# Reading a minibinder interface, mutation by mutation

The target is a putative addiction module antidote protein from Pseudomonadota: MSQIQDFPVRAESAEARTLNDILDRTQDDAAQIILALGALAKNYGMSRLARETGLSRESLYKSLSGTRSPEFATILKILSALDLDLVVRDKPISAR

The starting design is a 71-residue minibinder: PSEESKANLRKLYELLRNAKKFDVKAAEKLLKEIKKDDGFSEDETEFLEIFLNGFIEFIEDLQKLKKKKSQ

This is the structural model for those sequences.
Amino acid sequence: MSQIQDFPVRAESAEARTLNDILDRTQDDAAQIILALGALAKNYGMSRLARETGLSRESLYKSLSGTRSPEFATILKILSALDLDLVVRDKPISAR
Amino acid sequence: PSEESKANLRKLYELLRNAKKFDVKAAEKLLKEIKKDDGFSEDETEFLEIFLNGFIEFIEDLQKLKKKKSQ
């Protein structure tokens, strides 16, 4: 009997499920994905997010504007502050 | 997933797809449809309402940043 450890079970929140559904449908459009993250950041609190990420509020707004191409590291910092993971999975099978 | 829930998610996608021409009235109508949709849990419905309102406010804030009103 040698179970070293189990990783924690992460409950799927309504936020994560809904965001993932949006990402599944917009993954070819970085601007839409970034704007969706902007909405989550607004609900979290831009001043709070700025303090937790070390970014200014203006930098957050510009990075999440959908008209810029922020560095991926910036996106990961924002996701981390929102207590979100980024996972990779296969696209749904196309009928073609 | 029900056909109604799939249709509502498709409508949400279309709203987000054209961020330059985001239609607040269409977003408000979509929220009403989602609240009637038994395919979404109470938690999912609450999140979608908060999300869409946050999106509207975020877009409005971006528009204010582009404005040169000052002083």

The site is mostly helical. One stretch of the target runs from A14 to T26, another from D29 to M46, and a third from Y61 to T67. The binder lays its third helix across all of them, while its first helix meets target I22, R25 and T26.

Every structure and outcome here is computed, and none has been confirmed by experiment. Mutations are always in the binder, and each design is built on and compared with the best so far, called the reference.

## 1. L48→E

According to the prediction, L48→E binds worse than the starting design, which stays the reference. In helix 3, L48 rests against target T18. The variant cannot be placed reliably, so its contacts are unknown, but a charged carboxylate is probably a poor substitute for leucine's nonpolar packing.

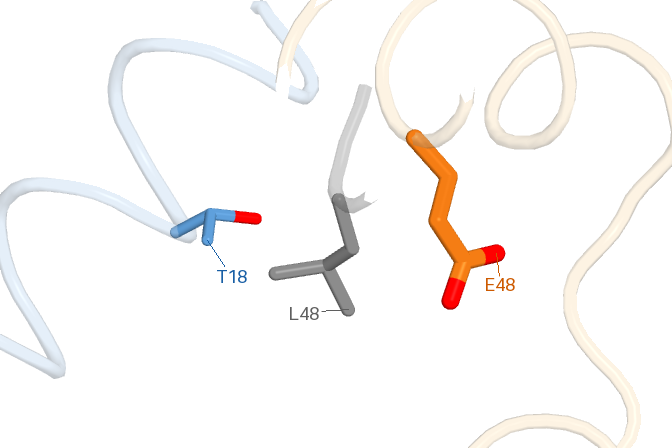
L48→E overlaid on the earlier pose near target T18, with the old side chain gray, the new one orange and target residues blue. Each close-up shows one of several predicted models, with close polar atoms joined by dashes; a bond that most other predictions lack is treated as absent in the text.

## 2. Y13→R

The predicted affinity of Y13→R comes out far ahead, making it the new reference. This helix 1 tyrosine lies against target R25 and T26 and hydrogen-bonds to the R25 backbone. Arginine keeps the packing, extends it to I22 and makes a backbone hydrogen bond with Q32, while binder L16 gains contact with target L35 and A36. A better-seated helix 1 may outweigh the like charge of nearby R25.

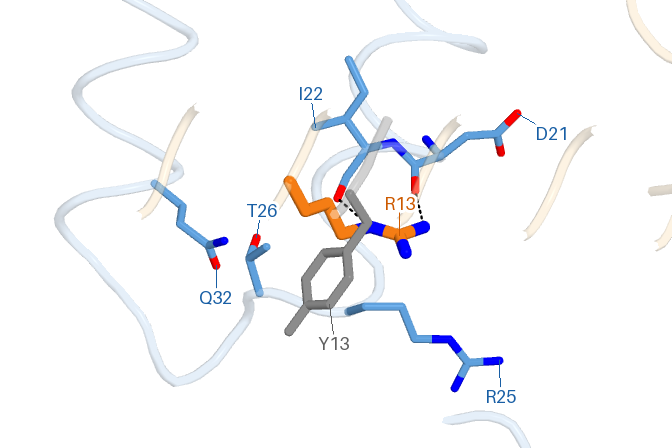
Y13→R with target D21, I22, R25, T26 and Q32.

## 3. K64→E

After K64→E, the binder is predicted to hold on more tightly, and the mutation is kept. Neither residue at this helix 3 position touches the target consistently, so contacts don't explain the gain. Reversing a charge could matter at longer range.

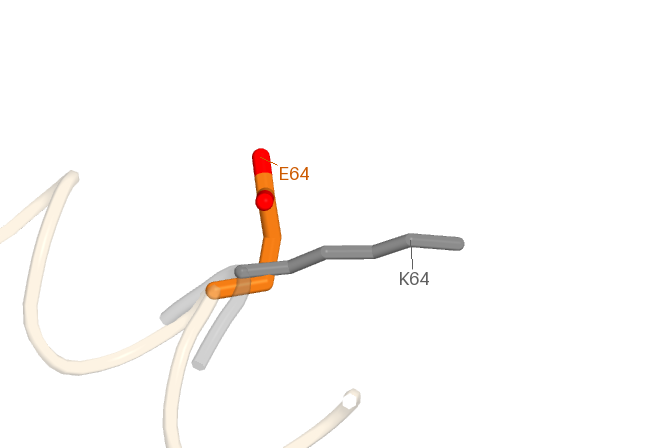
K64→E, with no target residue close enough to draw.

## 4. L65→M

For L65→M, we'd expect binding on par with the reference, which stays. Near the end of helix 3, leucine leans on target Y61. Methionine, also nonpolar but more flexible, does the same and reaches target E58, with no evident benefit.

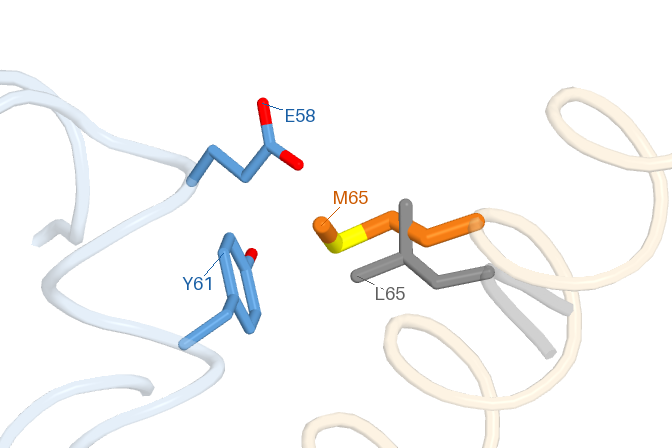
L65→M with target E58 and Y61.

## 5. G54→L/D61→I

The computed outcome for G54→L/D61→I is a large loss, and both are dropped. In helix 3, G54 just grazes target A39, K42 and N43, while D61 forms a salt bridge with K42 and a hydrogen bond with target Y61. No trustworthy pose emerges. Leucine could crowd the interface and isoleucine cannot make aspartate's polar bonds, but this design doesn't separate those effects.

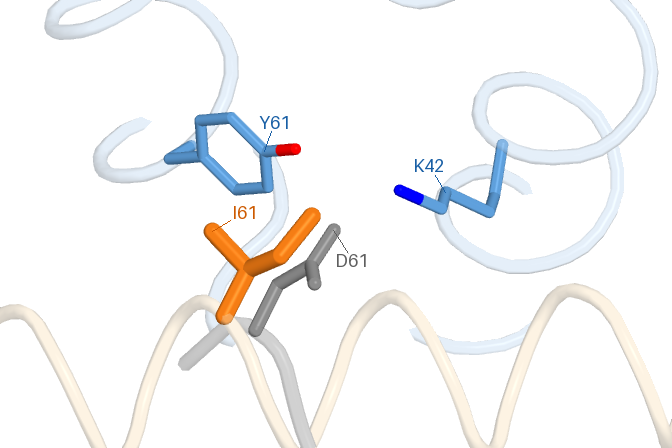
D61→I overlaid on the earlier pose, with target K42 and Y61.

## 6. F47→M/F51→D

F47→M/F51→D badly hurts modelled binding and is discarded. These phenylalanines sit a turn apart on helix 3, F47 covering target E15, T18, L19 and L40, and F51 covering I22, A36, A39 and L40. The variant's placement is uncertain. Losing both rings and pointing a charge at a greasy surface is plausibly costly, though neither mutation can be blamed alone.

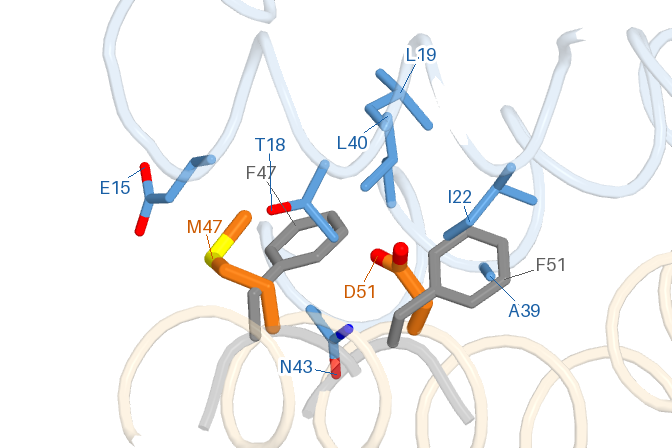
F47→M/F51→D overlaid on the earlier pose, with target E15, T18, L19, I22, A39, L40 and N43.

## 7. R13→Y

R13→Y is predicted to bind far worse, so arginine stays. In the current reference, R13 hydrogen-bonds to the backbone of target D21 and I22 and makes a backbone hydrogen bond with Q32. The restored tyrosine bonds to D21 and lies against D21, I22 and R25, but the I22 and Q32 bonds go. Binder L12 also leaves target I22, and L16 leaves Q32 and L35, again suggesting that arginine seats the whole helix.

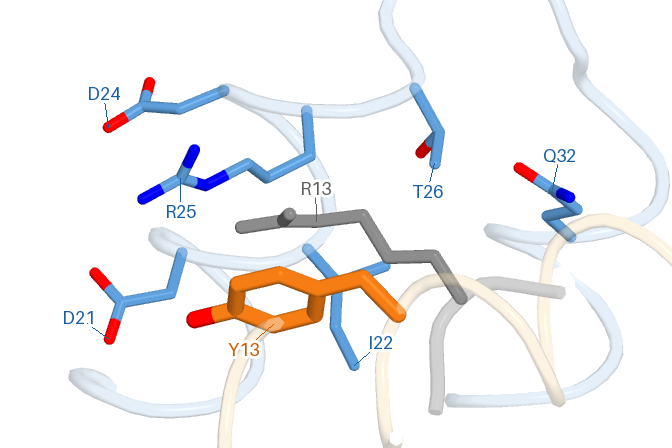
R13→Y with target D21, I22, D24, R25, T26 and Q32.

## 8. L12→F

In computed affinity, L12→F comes out far behind, and leucine is retained. Both side chains touch target I22, but with phenylalanine, binder R13 loses its bond to the I22 backbone and L16 pulls away from target Q32 and L35. The bulkier ring may prop helix 1 out of position.

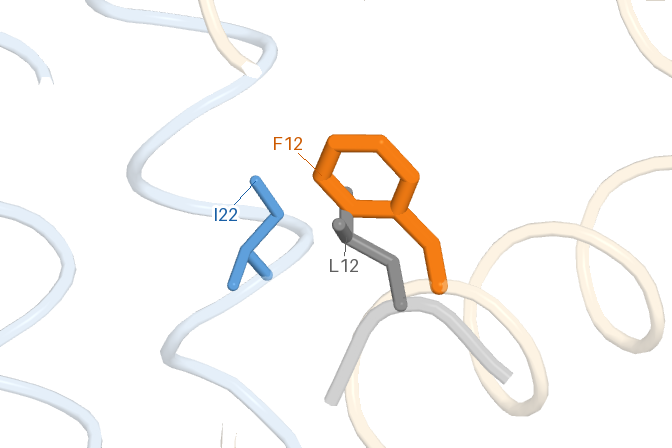
L12→F with target I22.

## 9. G54→N

After G54→N, the modelled grip is much looser, and the reference stands. Where glycine hardly touches, asparagine presses against target A39, K42 and N43 and hydrogen-bonds to N43. Meanwhile, the bonds from binder I50 to target N43 and from R13 to the I22 backbone disappear. The new contacts seem to come at the expense of the overall fit.

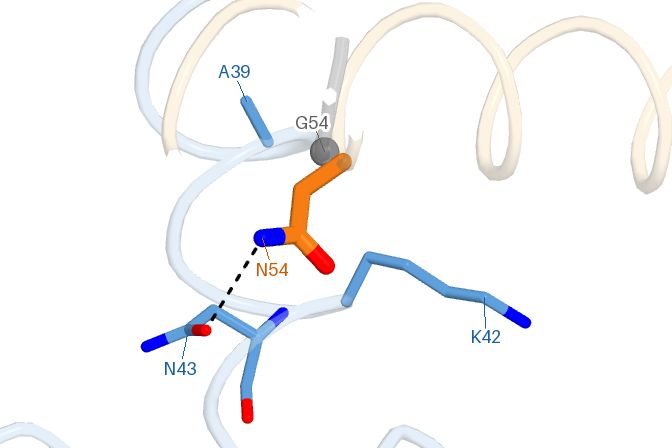
G54→N with target A39, K42 and N43.

## 10. G54→Q

For G54→Q, we'd expect much weaker binding, so glycine remains. The longer amide meets target N43 and bonds to its backbone, but binder R13 loses its bonds to target D21 and I22, and L16 leaves L35. Every replacement so far fits the idea that the helices pass too closely here for a sizeable side chain.

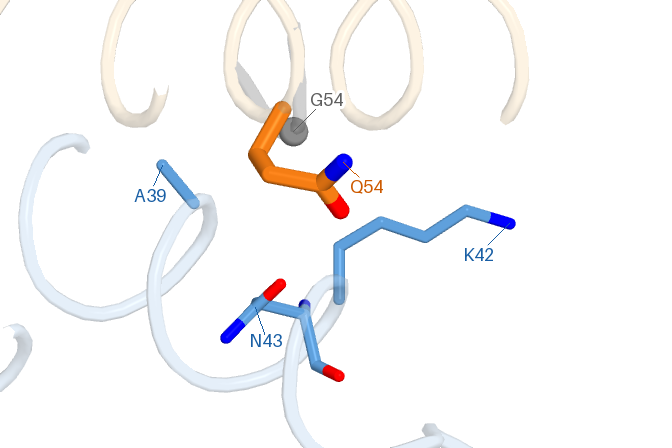
G54→Q with target A39, K42 and N43.

## 11. F55→K

The predicted result of F55→K is a large loss, and it is set aside. In the reference, this helix 3 ring only brushes target L35 and A39. The lysine variant has no dependable pose, but those nonpolar neighbors would offer its charge nothing to pair with.

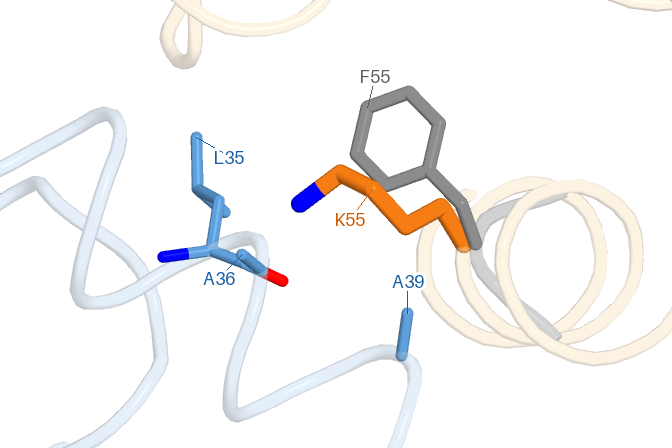
F55→K overlaid on the earlier pose, with target L35, A36 and A39.

## 12. F55→L

F55→L helps computed binding and joins the reference. Leucine settles against target L35 and A39, which phenylalanine only skims, and binder F58 and I59 now reach L35 too. Taken with the lysine result, this suggests a position that wants a nonpolar side chain smaller than the ring.

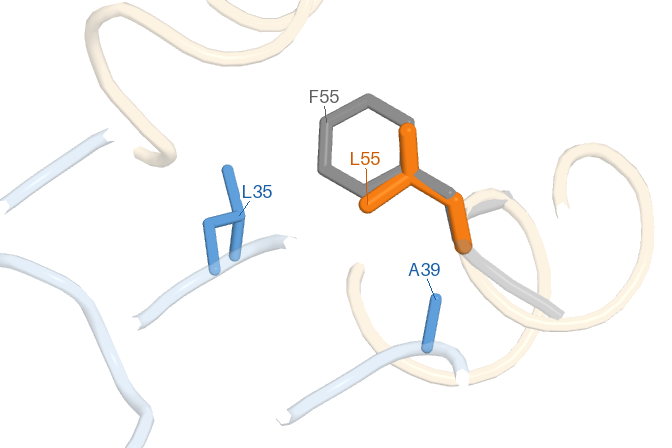
F55→L with target L35 and A39.

## 13. R10→D/I50→K

According to the prediction, R10→D/I50→K binds better, and both are carried forward. Position 10, in helix 1, has no lasting target contact before or after. In helix 3, lysine loses isoleucine's packing against target N43 but keeps the backbone hydrogen bond to it. The contacts don't account for the gain, and neither mutation can claim it alone.

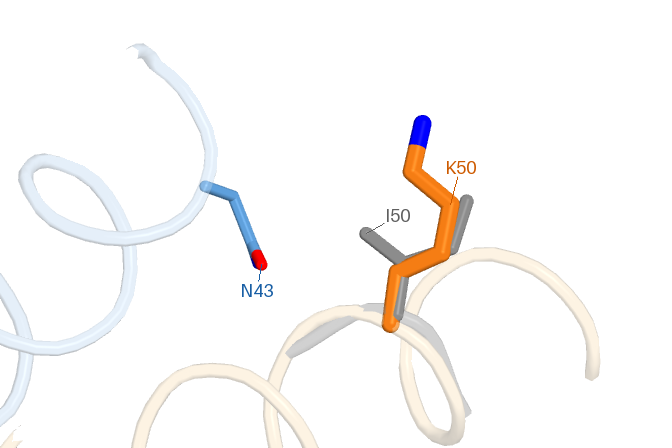
I50→K with target N43.

## 14. L48→E

Against the updated reference, the predicted affinity of L48→E falls far behind, and leucine stays. L48 now touches both target T18 and I22, whereas glutamate has no stable contact. The binder shifts, picking up contacts elsewhere, but L12 leaves target I22 and R13 loses its bonds to D21 and I22. Leucine appears to help hold the pose.

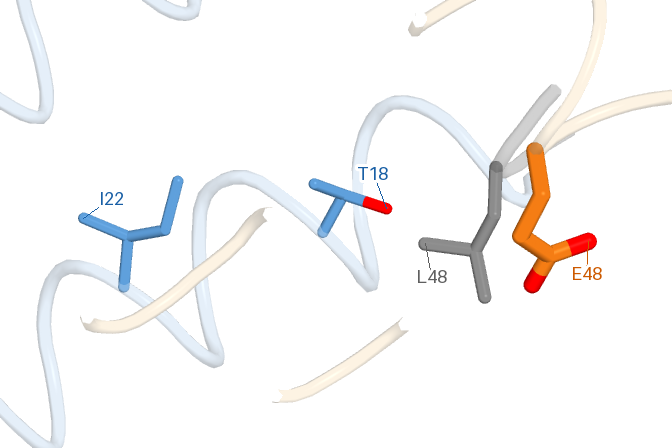
L48→E with target T18 and I22.

## 15. L9→N

After L9→N, the binder is expected to hold on more loosely, so the mutation is dropped. This helix 1 leucine only grazes target D21 and I22, and asparagine makes no regular contact. Binder R13 loses its bond to target D21, F47 leaves L19 and L48 leaves I22. L9 may support the neighboring side chains.

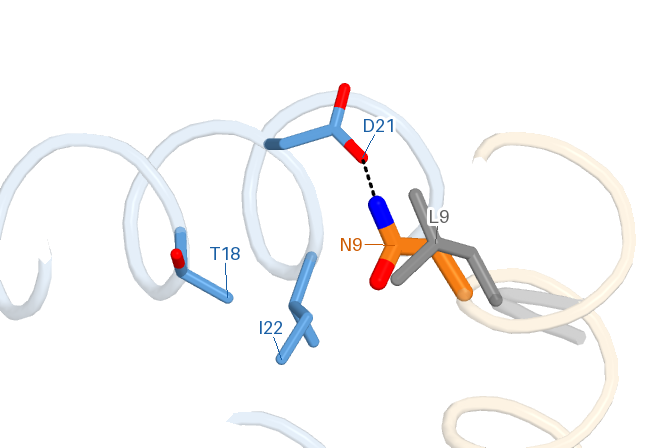
L9→N with target T18, D21 and I22.

## 16. L52→Y/L65→M

For L52→Y/L65→M, we'd expect far weaker binding, and neither is kept. Position 52, in helix 3, stays clear of the target with either residue, and M65 again touches target E58 and Y61. Yet binder L12 leaves target I22, and R13 loses its bonds to D21 and I22. Since L65→M was neutral on an earlier reference, suspicion falls on the tyrosine, perhaps through the binder's own packing.

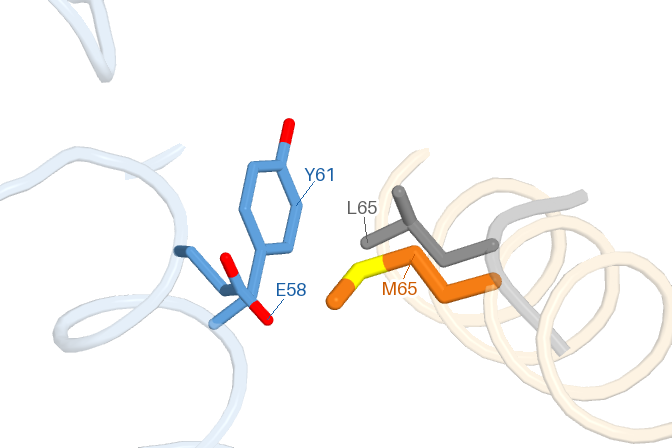
L65→M with target E58 and Y61.

## 17. E44→D

The modelled outcome for E44→D is a loss, leaving the reference unchanged. Early in helix 3, both acids form a salt bridge with target R17, and aspartate even avoids the like charge of D21. However, binder L48 loses contact with target I22. The shorter side chain may keep the bridge only by nudging the helix.

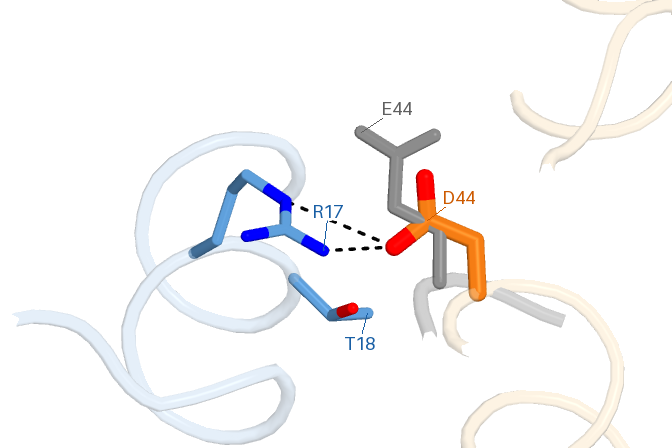
E44→D with target R17 and T18.

## 18. E49→T/L65→M

E49→T/L65→M neither helps nor hurts predicted binding, and the reference stays. Neither glutamate nor threonine at position 49 of helix 3 engages the target steadily, and methionine simply takes over leucine's contact with target Y61.

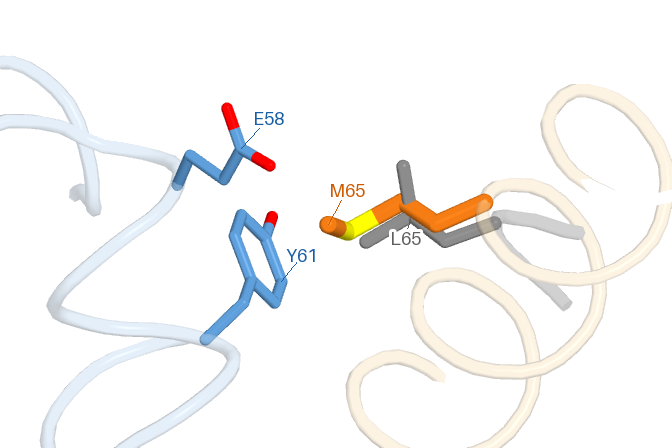
L65→M with target E58 and Y61.

## What this target wants

The best design overall is design 13, carrying R10→D/Y13→R/I50→K/F55→L/K64→E. It has a confidently modelled interface and is predicted to bind far better than the start.

Its sequence is: PSEESKANLDKLRELLRNAKKFDVKAAEKLLKEIKKDDGFSEDETEFLEKFLNGLIEFIEDLQELKKKKSQ

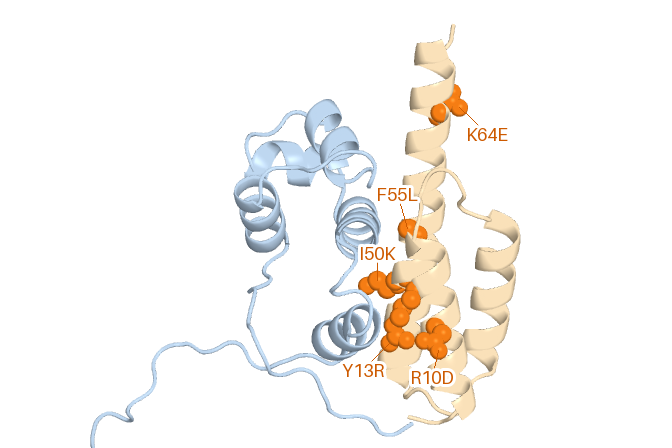
The final complex, with the target pale blue, the binder pale orange and the side chains that differ from the start as orange spheres.

The predictions favor a nonpolar stripe along binder helix 3: F47 and F51 over the target patch around L40, L48 against T18 and I22, and leucine at 55 against L35 and A39. Glycine at 54 appears to let the helix lie close. Binder F58 also packs broadly, though it was never varied.

Polar residues flank that stripe. Binder E44 pairs with target R17 and is preferred to aspartate, while D61, changed only alongside G54, links to target K42 and Y61. In helix 1, the predictions favor arginine at 13 for its hydrogen bonds to the target backbone, supported by leucines at 9 and 12. Position 65 accepts leucine or methionine. E64 and the D10/K50 pair also help, for reasons the contacts leave open.

The predictions argue against charges in the nonpolar stripe, sizeable side chains at 54, and aromatic rings at 12, 13, 55 and probably 52. An added contact is worth little if it unseats the rest of the interface.